# Side-chain chemistry at an antibody interface with a carrier domain

A surface that mixes exposed hydrocarbon with acidic groups poses a chemical problem: a binder must cover the nonpolar atoms without stranding the polar ones away from water. The target here, a carrier domain-containing protein from Hyphomicrobiales, presented such a site, with a largely nonpolar helical face beside an aspartate-rich loop. The binder was an antibody Fv.

Target sequence: MSTIRQAVVDILVERGGDPSIDPGEALFTSGRLDSVAAVQIMLVLERDFGIDLAEADFDISRLDTLNDLEQLVSA

Starting design: VH: QVQLVQSGAEVKKPGASVKVSCKAFGYTFWDSLMHWVRQAPGQGLEWVGWILPSESYTRYAQKFQGRVTMTRDTSISTAYMELSRLRSDDTAVYYCARDLYSLSDGLASWGQGTMVTVSS VL: DIQMTQSPSSVSASVGDRVTIACQASQYIDYRLNWYQQRPGKAPQLLIYAASTLQSGVPSRFSGSGSGTDFTLTINSLQPEDFATYYCQQDLILPVTFGGGTKLEIK

Structure prediction before any mutation:
């Protein structure tokens, strides 16, 4: 079972990016991840972690750091 | 040069379905989000949803959930929006619009629009 | 959903005037605010994204400012082609939402 951190690292590596990530570092607003990668992360959250992103208003900035992503999956 | 070319105007009766196409030129179709936005006559803009063609991943505004389906055919760089159980307040111009590489860069390219008229 | 409130809903102005259009979000959206121009019978066109960044090819008489919840589009020295409807749009909170529009009419 992989963590959300490992999933993000896998996506970065698949896209040719640097896999080193600080927990508070901006991922897509910094340009490290594009809109495709953001949607791939949304897919991982829904498919692998059972998070329902469609149920209510969704704040896209919650995808922007590992800290934010870890809060999503631990709730 | 990026260009989005949509299918022609449609006239439908209440209860029918409509499928609007949007053919993309001048960029890598599967690497950009495609949005659908509608505009009722004399009214403002309303987001319907998006599709990421590479993953066939969709997200719809709640009011359309259950009535809209967005698909694509990557071999011909074409996105589709199908709206079912049409009613008169679905009368609108339907636009496809391309998101750039970031979710924060706005909708830089728009199709010419497809008028869908729903009347008895 | 985030409500985007534009004011005024319409404005009459003359060529050469300076016009300011306001957009207010119902909650914090940082600078995730875009502006579009729609001429009659045409698709919308992106003018400004990220609150203040001009899209390529947009004349410098257009400018945007603001962050948080309050945003402004300014058009300096109006030209005949600027008489159109203007929409703001936020892209931080799904679903994406637009303001109700501001129609800029010739006086």
């Amino acid at each position: 079972m992989s963590t959300i951190r490992q999933a993000v690292v896998d996506i970065l590596v698949e896209r040719g990016g640097d896999p080193s990530i600080d927990p508070g570092e901006a991922l897509f607003t910094s340009g490290r991840l594009d809109s495709v990668a953001a949607v791939q992360i949304m897919l991982v959250l829904e498919r692998d972690f059972g998070i329902d992103l469609a149920e209510a208003d969704f704040d896209i900035s919650r995808l922007d750091t590992l800290n934010d992503l870890e809060q999503l999956v631990s709730a | 040069q990026v260009q989005l070319v949509q299918s022609g105007a449609e006239v439908k009766k209440p209860g029918a379905s409509v499928k609007v196409s949007c053919k993309a030129f001048g960029y890598t179709f599967w690497d950009s989000l495609m949005h659908w936005v509608r505009q009722a006559p004399g009214q403002g803009l309303e987001w319907v949803g998006w599709i990421l063609p590479s993953e066939s991943y969709t997200r719809y505004a709640q009011k359309f959930q259950g009535r809209v389906t967005m698909t694509r055919d990557t071999s011909i760089s074409t996105a589709y929006m199908e709206l079912s159980r049409l009613r008169s307040d679905d009368t609108a111009v339907y636009y496809c619009a391309r998101d750039l590489y970031s979710l924060s860069d706005g909708l830089a390219s728009w199709g010419q629009g497809t008028m869908v008229t729903v009347s008895s | 959903d985030i409500q985007m409130t534009q004011s005024p809903s319409s404005v009459s102005a003359s060529v050469g005037d300076r016009v300011t259009i306001a957009c207010q979000a119902s909650q914090y959206i940082d600078y995730r605010l875009n502006w579009y121009q729609q001429r009659p019978g045409k698709a919308p066109q992106l003018l400004i994204y990220a609150a203040s960044t001009l899209q390529s090819g947009v004349p410098s008489r257009f400018s945007g400012s603001g962050s948080g919840t309050d945003f402004t589009l300014t058009i300096n020295s109006l030209q005949p082609e600027d008489f159109a409807t203007y929409y703001c749009q936020q892209d931080l909170i799904l679903p994406v939402t637009f303001g109700g529009g501001t129609k800029l009419e010739i006086k």

Every structure and outcome below came from computation, and none was measured in an experiment. Residues are numbered sequentially along each chain, not by an antibody convention.

In the starting model, heavy CDR-H1 and CDR-H2 covered the helical face, from target V36 to E46. CDR-H3 reached target S35 and I60, while light CDR-L3 ran alongside target D57 to S61. Each trial made one mutation in the best design so far and was compared with that design.

## Trial 1: heavy L100G

With heavy L100G, the predicted hold on the target tightened. The leucine, in CDR-H3, had made no consistent contact, and the glycine only grazed target S35, so direct contacts did not explain the gain. Glycine permits backbone angles that other residues disfavor, which may have helped the loop settle. The mutation was kept.

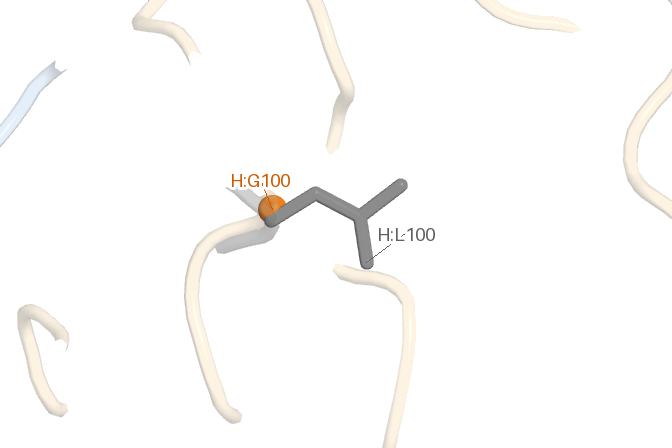
Heavy L100G, with the old side chain in gray and the new residue in orange; target residues, blue in close-ups, were too distant to draw here. Each close-up shows one of several predicted models, with close polar atoms joined by dashes; the text follows the consensus of the predictions, so the two can differ.

## Trial 2: heavy S32H

When heavy S32H was modeled, the complex was stabilized. Serine and histidine alike only brushed target V36 from this CDR-H1 position, although heavy L52 now rested against target Q40. The larger ring may have acted indirectly, by adjusting neighboring loops. The mutation was carried forward with heavy L100G.

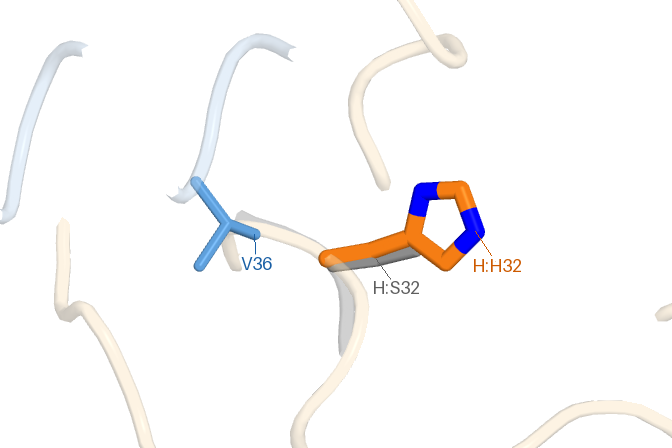
Heavy S32H beside target V36.

## Trial 3: light I93L

Light I93L was predicted to make a far worse binder. In CDR-L3, isoleucine had lain against target D57 and D59, whereas leucine reached only D59. Backbone hydrogen bonds from light D1 to target D57 and from light L92 to target I60 also disappeared. These side chains are isomers, so shape was the likely cause: branching close to the backbone may have kept the loop aligned.

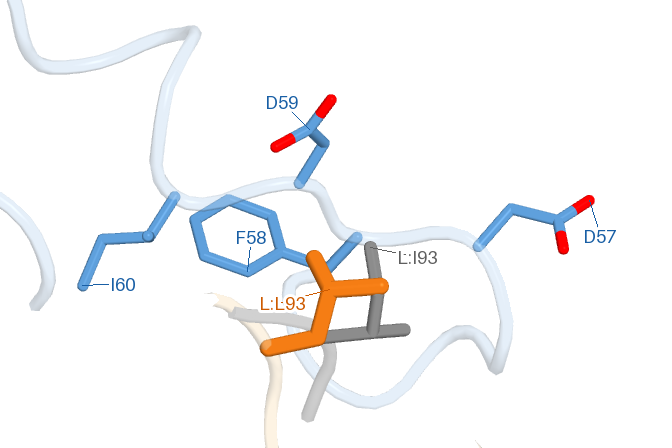
Light I93L with target D57, F58, D59 and I60.

## Trial 4: heavy L103N

With heavy L103N, the modeled grip loosened greatly. The CDR-H3 leucine had nestled among target S35, A38 and I60. Asparagine instead met target D34 and hydrogen-bonded to the backbone of target L33, while heavy Y101 lost its backbone bond with target S35 and light L94 left target I60. New polar contacts, including a salt bridge from heavy R59 to target E46, apparently could not replace the leucine's nonpolar fit.

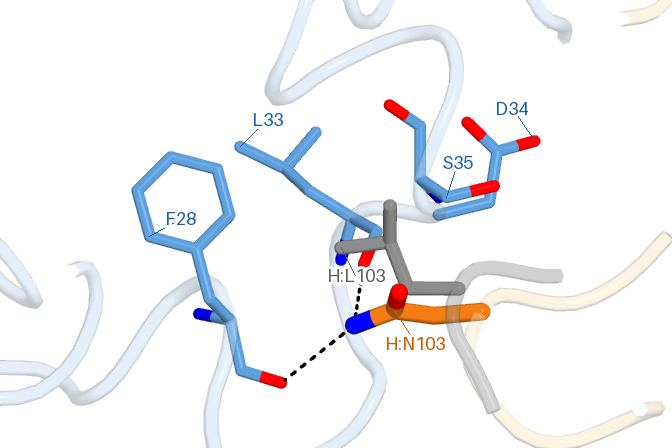
Heavy L103N with target F28, L33, D34 and S35, the old binder superimposed on the new pose.

## Trial 5: light L94V

When light L94V was modeled, the complex was strongly destabilized. This CDR-L3 leucine had fitted against target M42, F58 and I60 and shared a backbone hydrogen bond with F58. Valine merely skimmed target D57 and F58. Target I60 also lost its contact with heavy L103 and its backbone bond with light L92. Although nonpolar, valine is a carbon shorter and probably lacked the reach to anchor the loop.

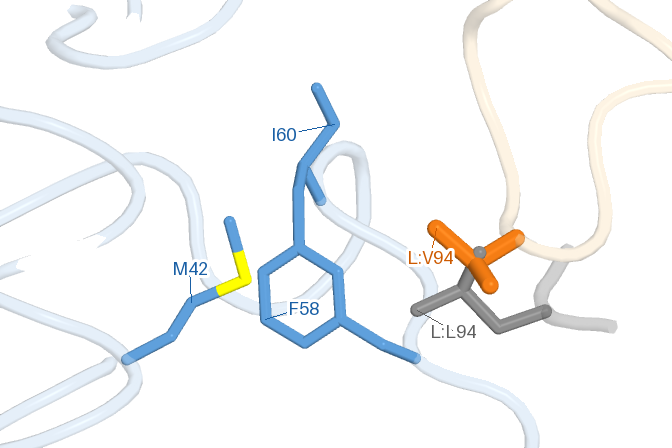
Light L94V with target M42, F58 and I60.

## Trial 6: light L94N

Light L94N gave what was expected to be a much poorer binder. Of the leucine's contacts, only a faint touch on target F58 remained, and target I60 again lost its links to heavy L103 and the light L92 backbone. Asparagine resembles leucine in outline but ends in a polar amide. Together with the valine result, this suggested that the position needed both reach and hydrophobicity.

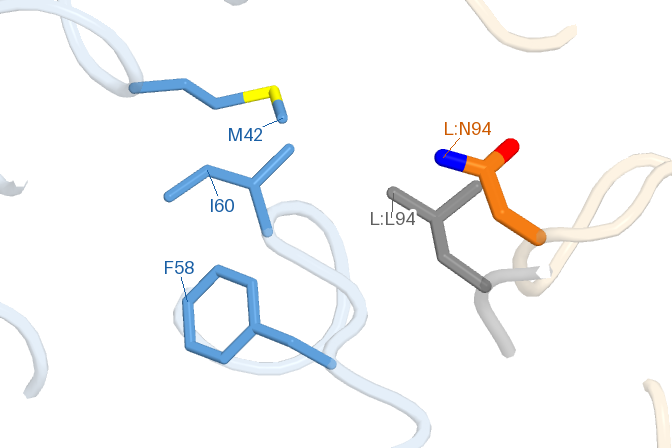
Light L94N with target M42, F58 and I60.

## Trial 7: heavy Y57F

With heavy Y57F, the computed hold weakened. The CDR-H2 ring still lay across target V39, M42, L43 and E46, but removing the hydroxyl removed its hydrogen bond to E46. Heavy R59 formed a salt bridge with that glutamate without making up the difference. Because the ring contacts survived, the comparison pointed to the hydroxyl as useful in itself. Tyrosine was retained.

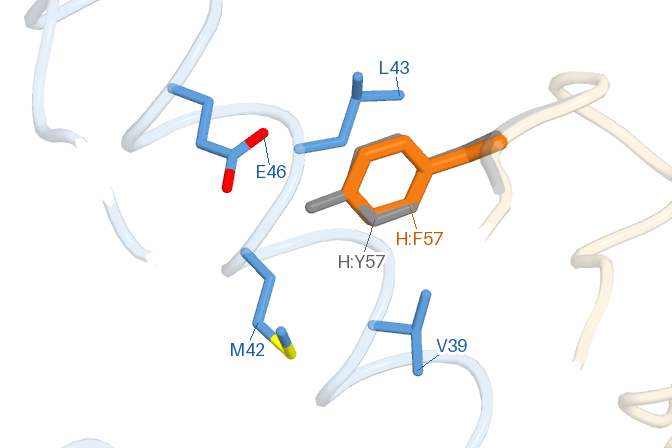
Heavy Y57F with target V39, M42, L43 and E46.

## Trial 8: heavy R59M

When heavy R59M was modeled, the stability of the complex was essentially unaffected. The CDR-H2 arginine had hydrogen-bonded to the backbone of target L53. Methionine instead leaned on target L53 and A54, and light I93 gained contact with target F58. Packing seemed to substitute for the polar bond. Heavy L52 lost target Q40 as well, suggesting that this contact was dispensable. Arginine stayed.

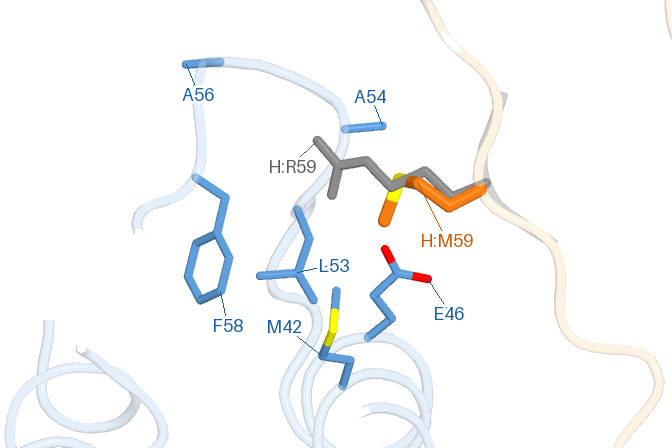
Heavy R59M among target M42, E46, L53, A54, A56 and F58.

## Trial 9: heavy L33V

Heavy L33V was predicted to be a roughly neutral change. In CDR-H1, leucine had contacted target V39, and valine met both V36 and V39. The backbone of heavy G100 also gained a hydrogen bond to target S35. Either aliphatic residue appeared adequate, and the added contacts brought no clear benefit. The mutation was not adopted.

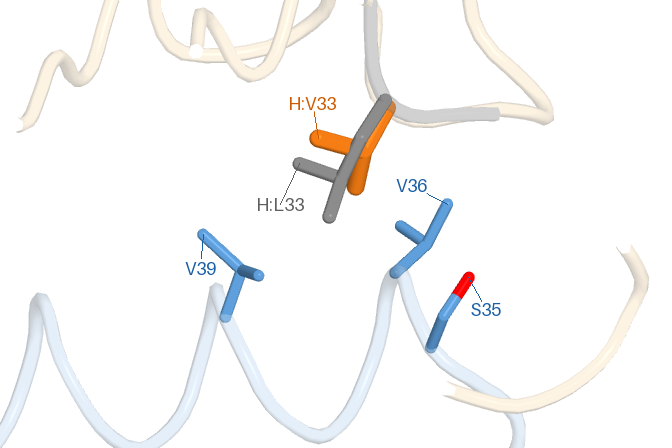
Heavy L33V beside target S35, V36 and V39.

## Trial 10: heavy Y101G

With heavy Y101G, the predicted hold became firmer. The CDR-H3 tyrosine had engaged target S35 through a hydrogen bond between backbones, with no steady contact from its ring. Glycine preserved that bond and made a further one from its backbone to the same serine. Removing the side chain may have let the main chain approach more favorably. The mutation joined heavy S32H and L100G in the best design so far.

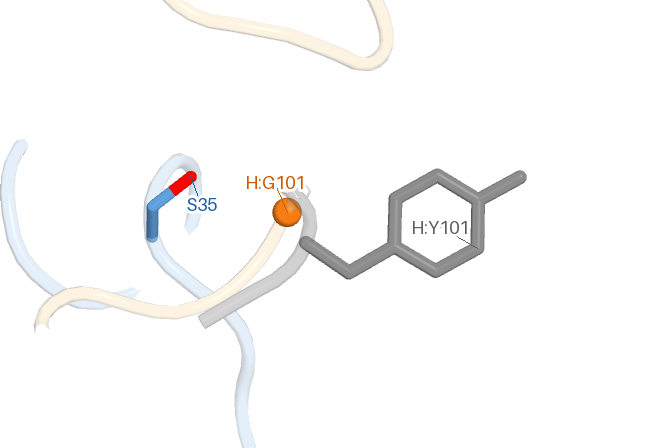
Heavy Y101G beside target S35.

## Trial 11: heavy S102H

When heavy S102H was modeled, the complex was about as stable as before. Serine had only grazed target S35 from CDR-H3, whereas histidine lay against target D34. Covering a carboxylate can cost favorable interactions with water, which may have offset the new contact. Serine was retained.

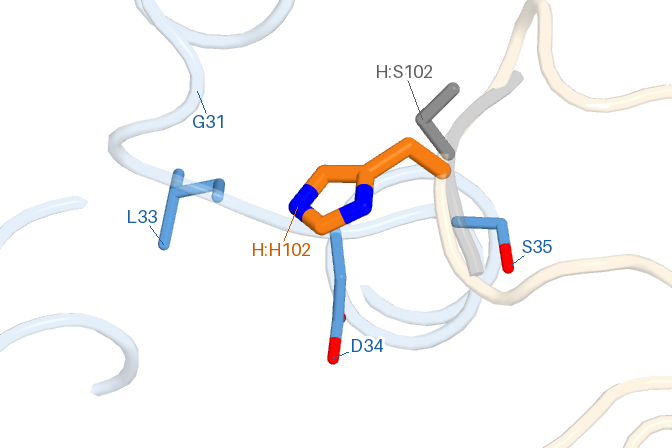
Heavy S102H with target G31, L33, D34 and S35.

## Trial 12: light D91L

Light D91L made little difference to predicted binding. Both aspartate and leucine made only glancing contact with target I60 from CDR-L3. Exchanging a charge for hydrocarbon can help at a buried site, but this position seemed too loosely engaged to benefit. The mutation was not carried forward.

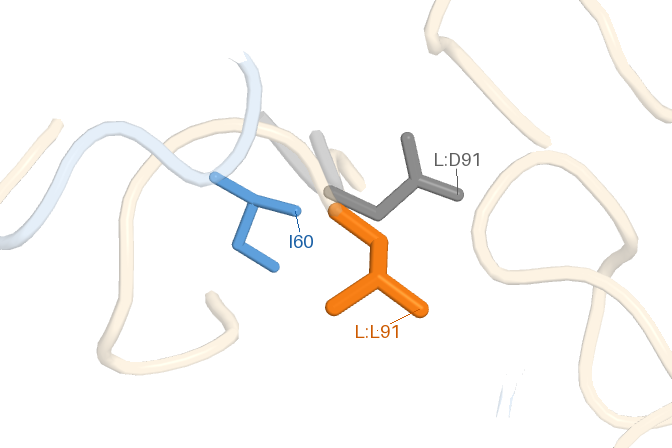
Light D91L near target I60.

## Trial 13: light L92D

With light L92D, the modeled hold loosened. The CDR-L3 leucine had rested on target S61. Aspartate kept the backbone bond with target I60, pressed against that residue and hydrogen-bonded to the S61 backbone, but it placed a negative charge near target D59. Repulsion was a plausible cause, though contacts also shifted elsewhere: light L94 left target I60, and heavy D31 gained a salt bridge with target R15. Leucine stayed.

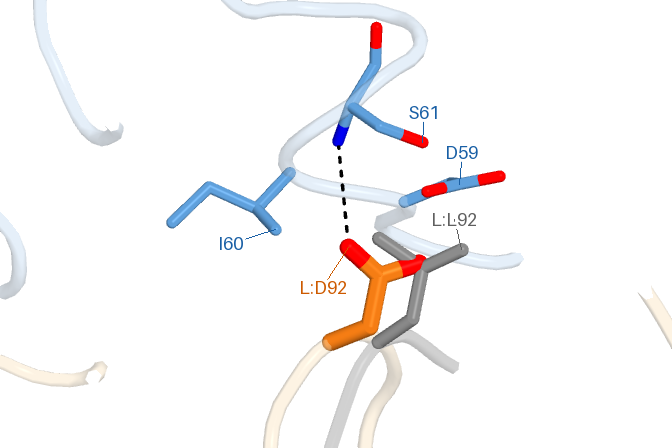
Light L92D with target D59, I60 and S61.

## Trial 14: heavy D99S

When heavy D99S was modeled, the complex was severely destabilized. The CDR-H3 aspartate had hydrogen-bonded to target S35, which the shorter serine scarcely reached. A carboxylate is a strong acceptor for a hydroxyl, so losing that pairing probably mattered. The size of the loss suggested that aspartate might also have supported the loop's shape, although the contacts did not show this.

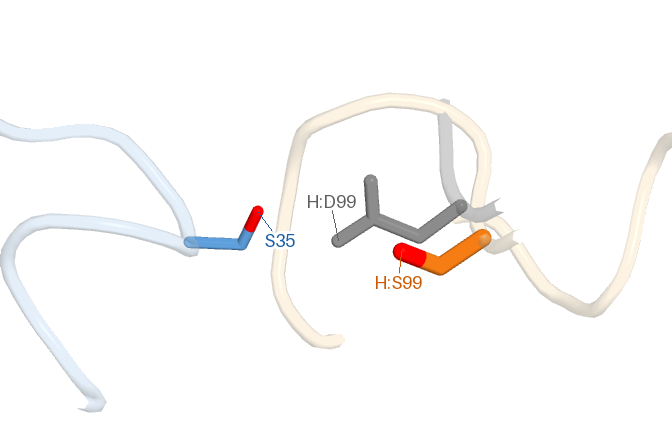
Heavy D99S beside target S35.

## Trial 15: heavy L103H

Heavy L103H was predicted to give a worse binder. Leucine's contacts with target S35, A38 and I60 vanished, and histidine found no lasting partner. Heavy L52 also parted from target V36 and Q40. As with asparagine, a more polar side chain seemed poorly suited to this largely nonpolar patch, and leucine was retained.

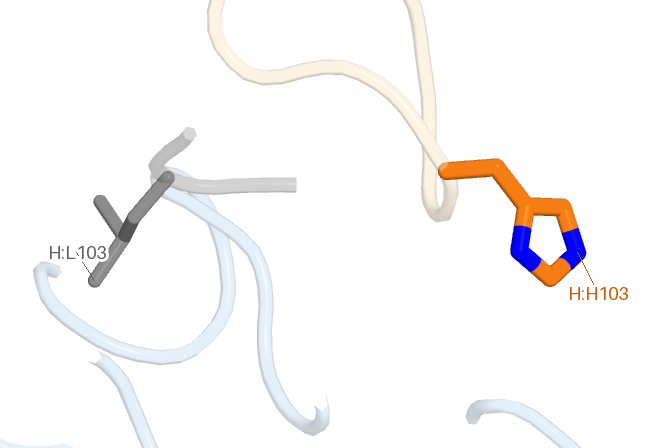
Heavy L103H, with the old binder superimposed on the new pose and no target residue near enough to draw.

## The resulting design

The best design overall was that of trial 10, which carried heavy S32H, L100G and Y101G. It was predicted to bind far better than the starting design, and its interface was modeled with confidence.

Final design: VH: QVQLVQSGAEVKKPGASVKVSCKAFGYTFWDHLMHWVRQAPGQGLEWVGWILPSESYTRYAQKFQGRVTMTRDTSISTAYMELSRLRSDDTAVYYCARDGGSLSDGLASWGQGTMVTVSS VL: DIQMTQSPSSVSASVGDRVTIACQASQYIDYRLNWYQQRPGKAPQLLIYAASTLQSGVPSRFSGSGSGTDFTLTINSLQPEDFATYYCQQDLILPVTFGGGTKLEIK

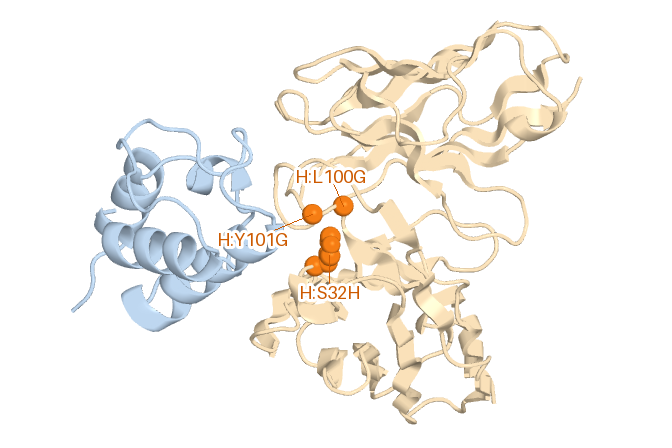
The whole final complex, with the target in pale blue, the binder in pale orange and the changes at heavy positions 32, 100 and 101 as orange spheres.

## What this target wants from a binder

The predictions favored leucines at light 94 and heavy 103, converging on target I60 and covering nearby M42, F58 and A38. Isoleucine was preferred at light 93, between the backbone bonds that joined light L92 and L94 to the target. On the helix, heavy L33, W50 and L52 supplied nonpolar cover, and heavy Y57 offered both a ring and a hydroxyl for target E46.

Around target S35, the models favored aspartate at heavy 99, followed by glycines in place of bulky residues at heavy 100 and 101. Histidine was preferred to serine at heavy 32, for reasons the contacts left unclear. Heavy 33, 59 and 102 and light 91 each tolerated the one alternative tried.

The changes to avoid, by these predictions, were polar replacements for either anchoring leucine, a shorter side chain at light 94, shifted branching at light 93, a negative charge at light 92, and removal of the hydrogen-bonding groups of heavy Y57 and D99.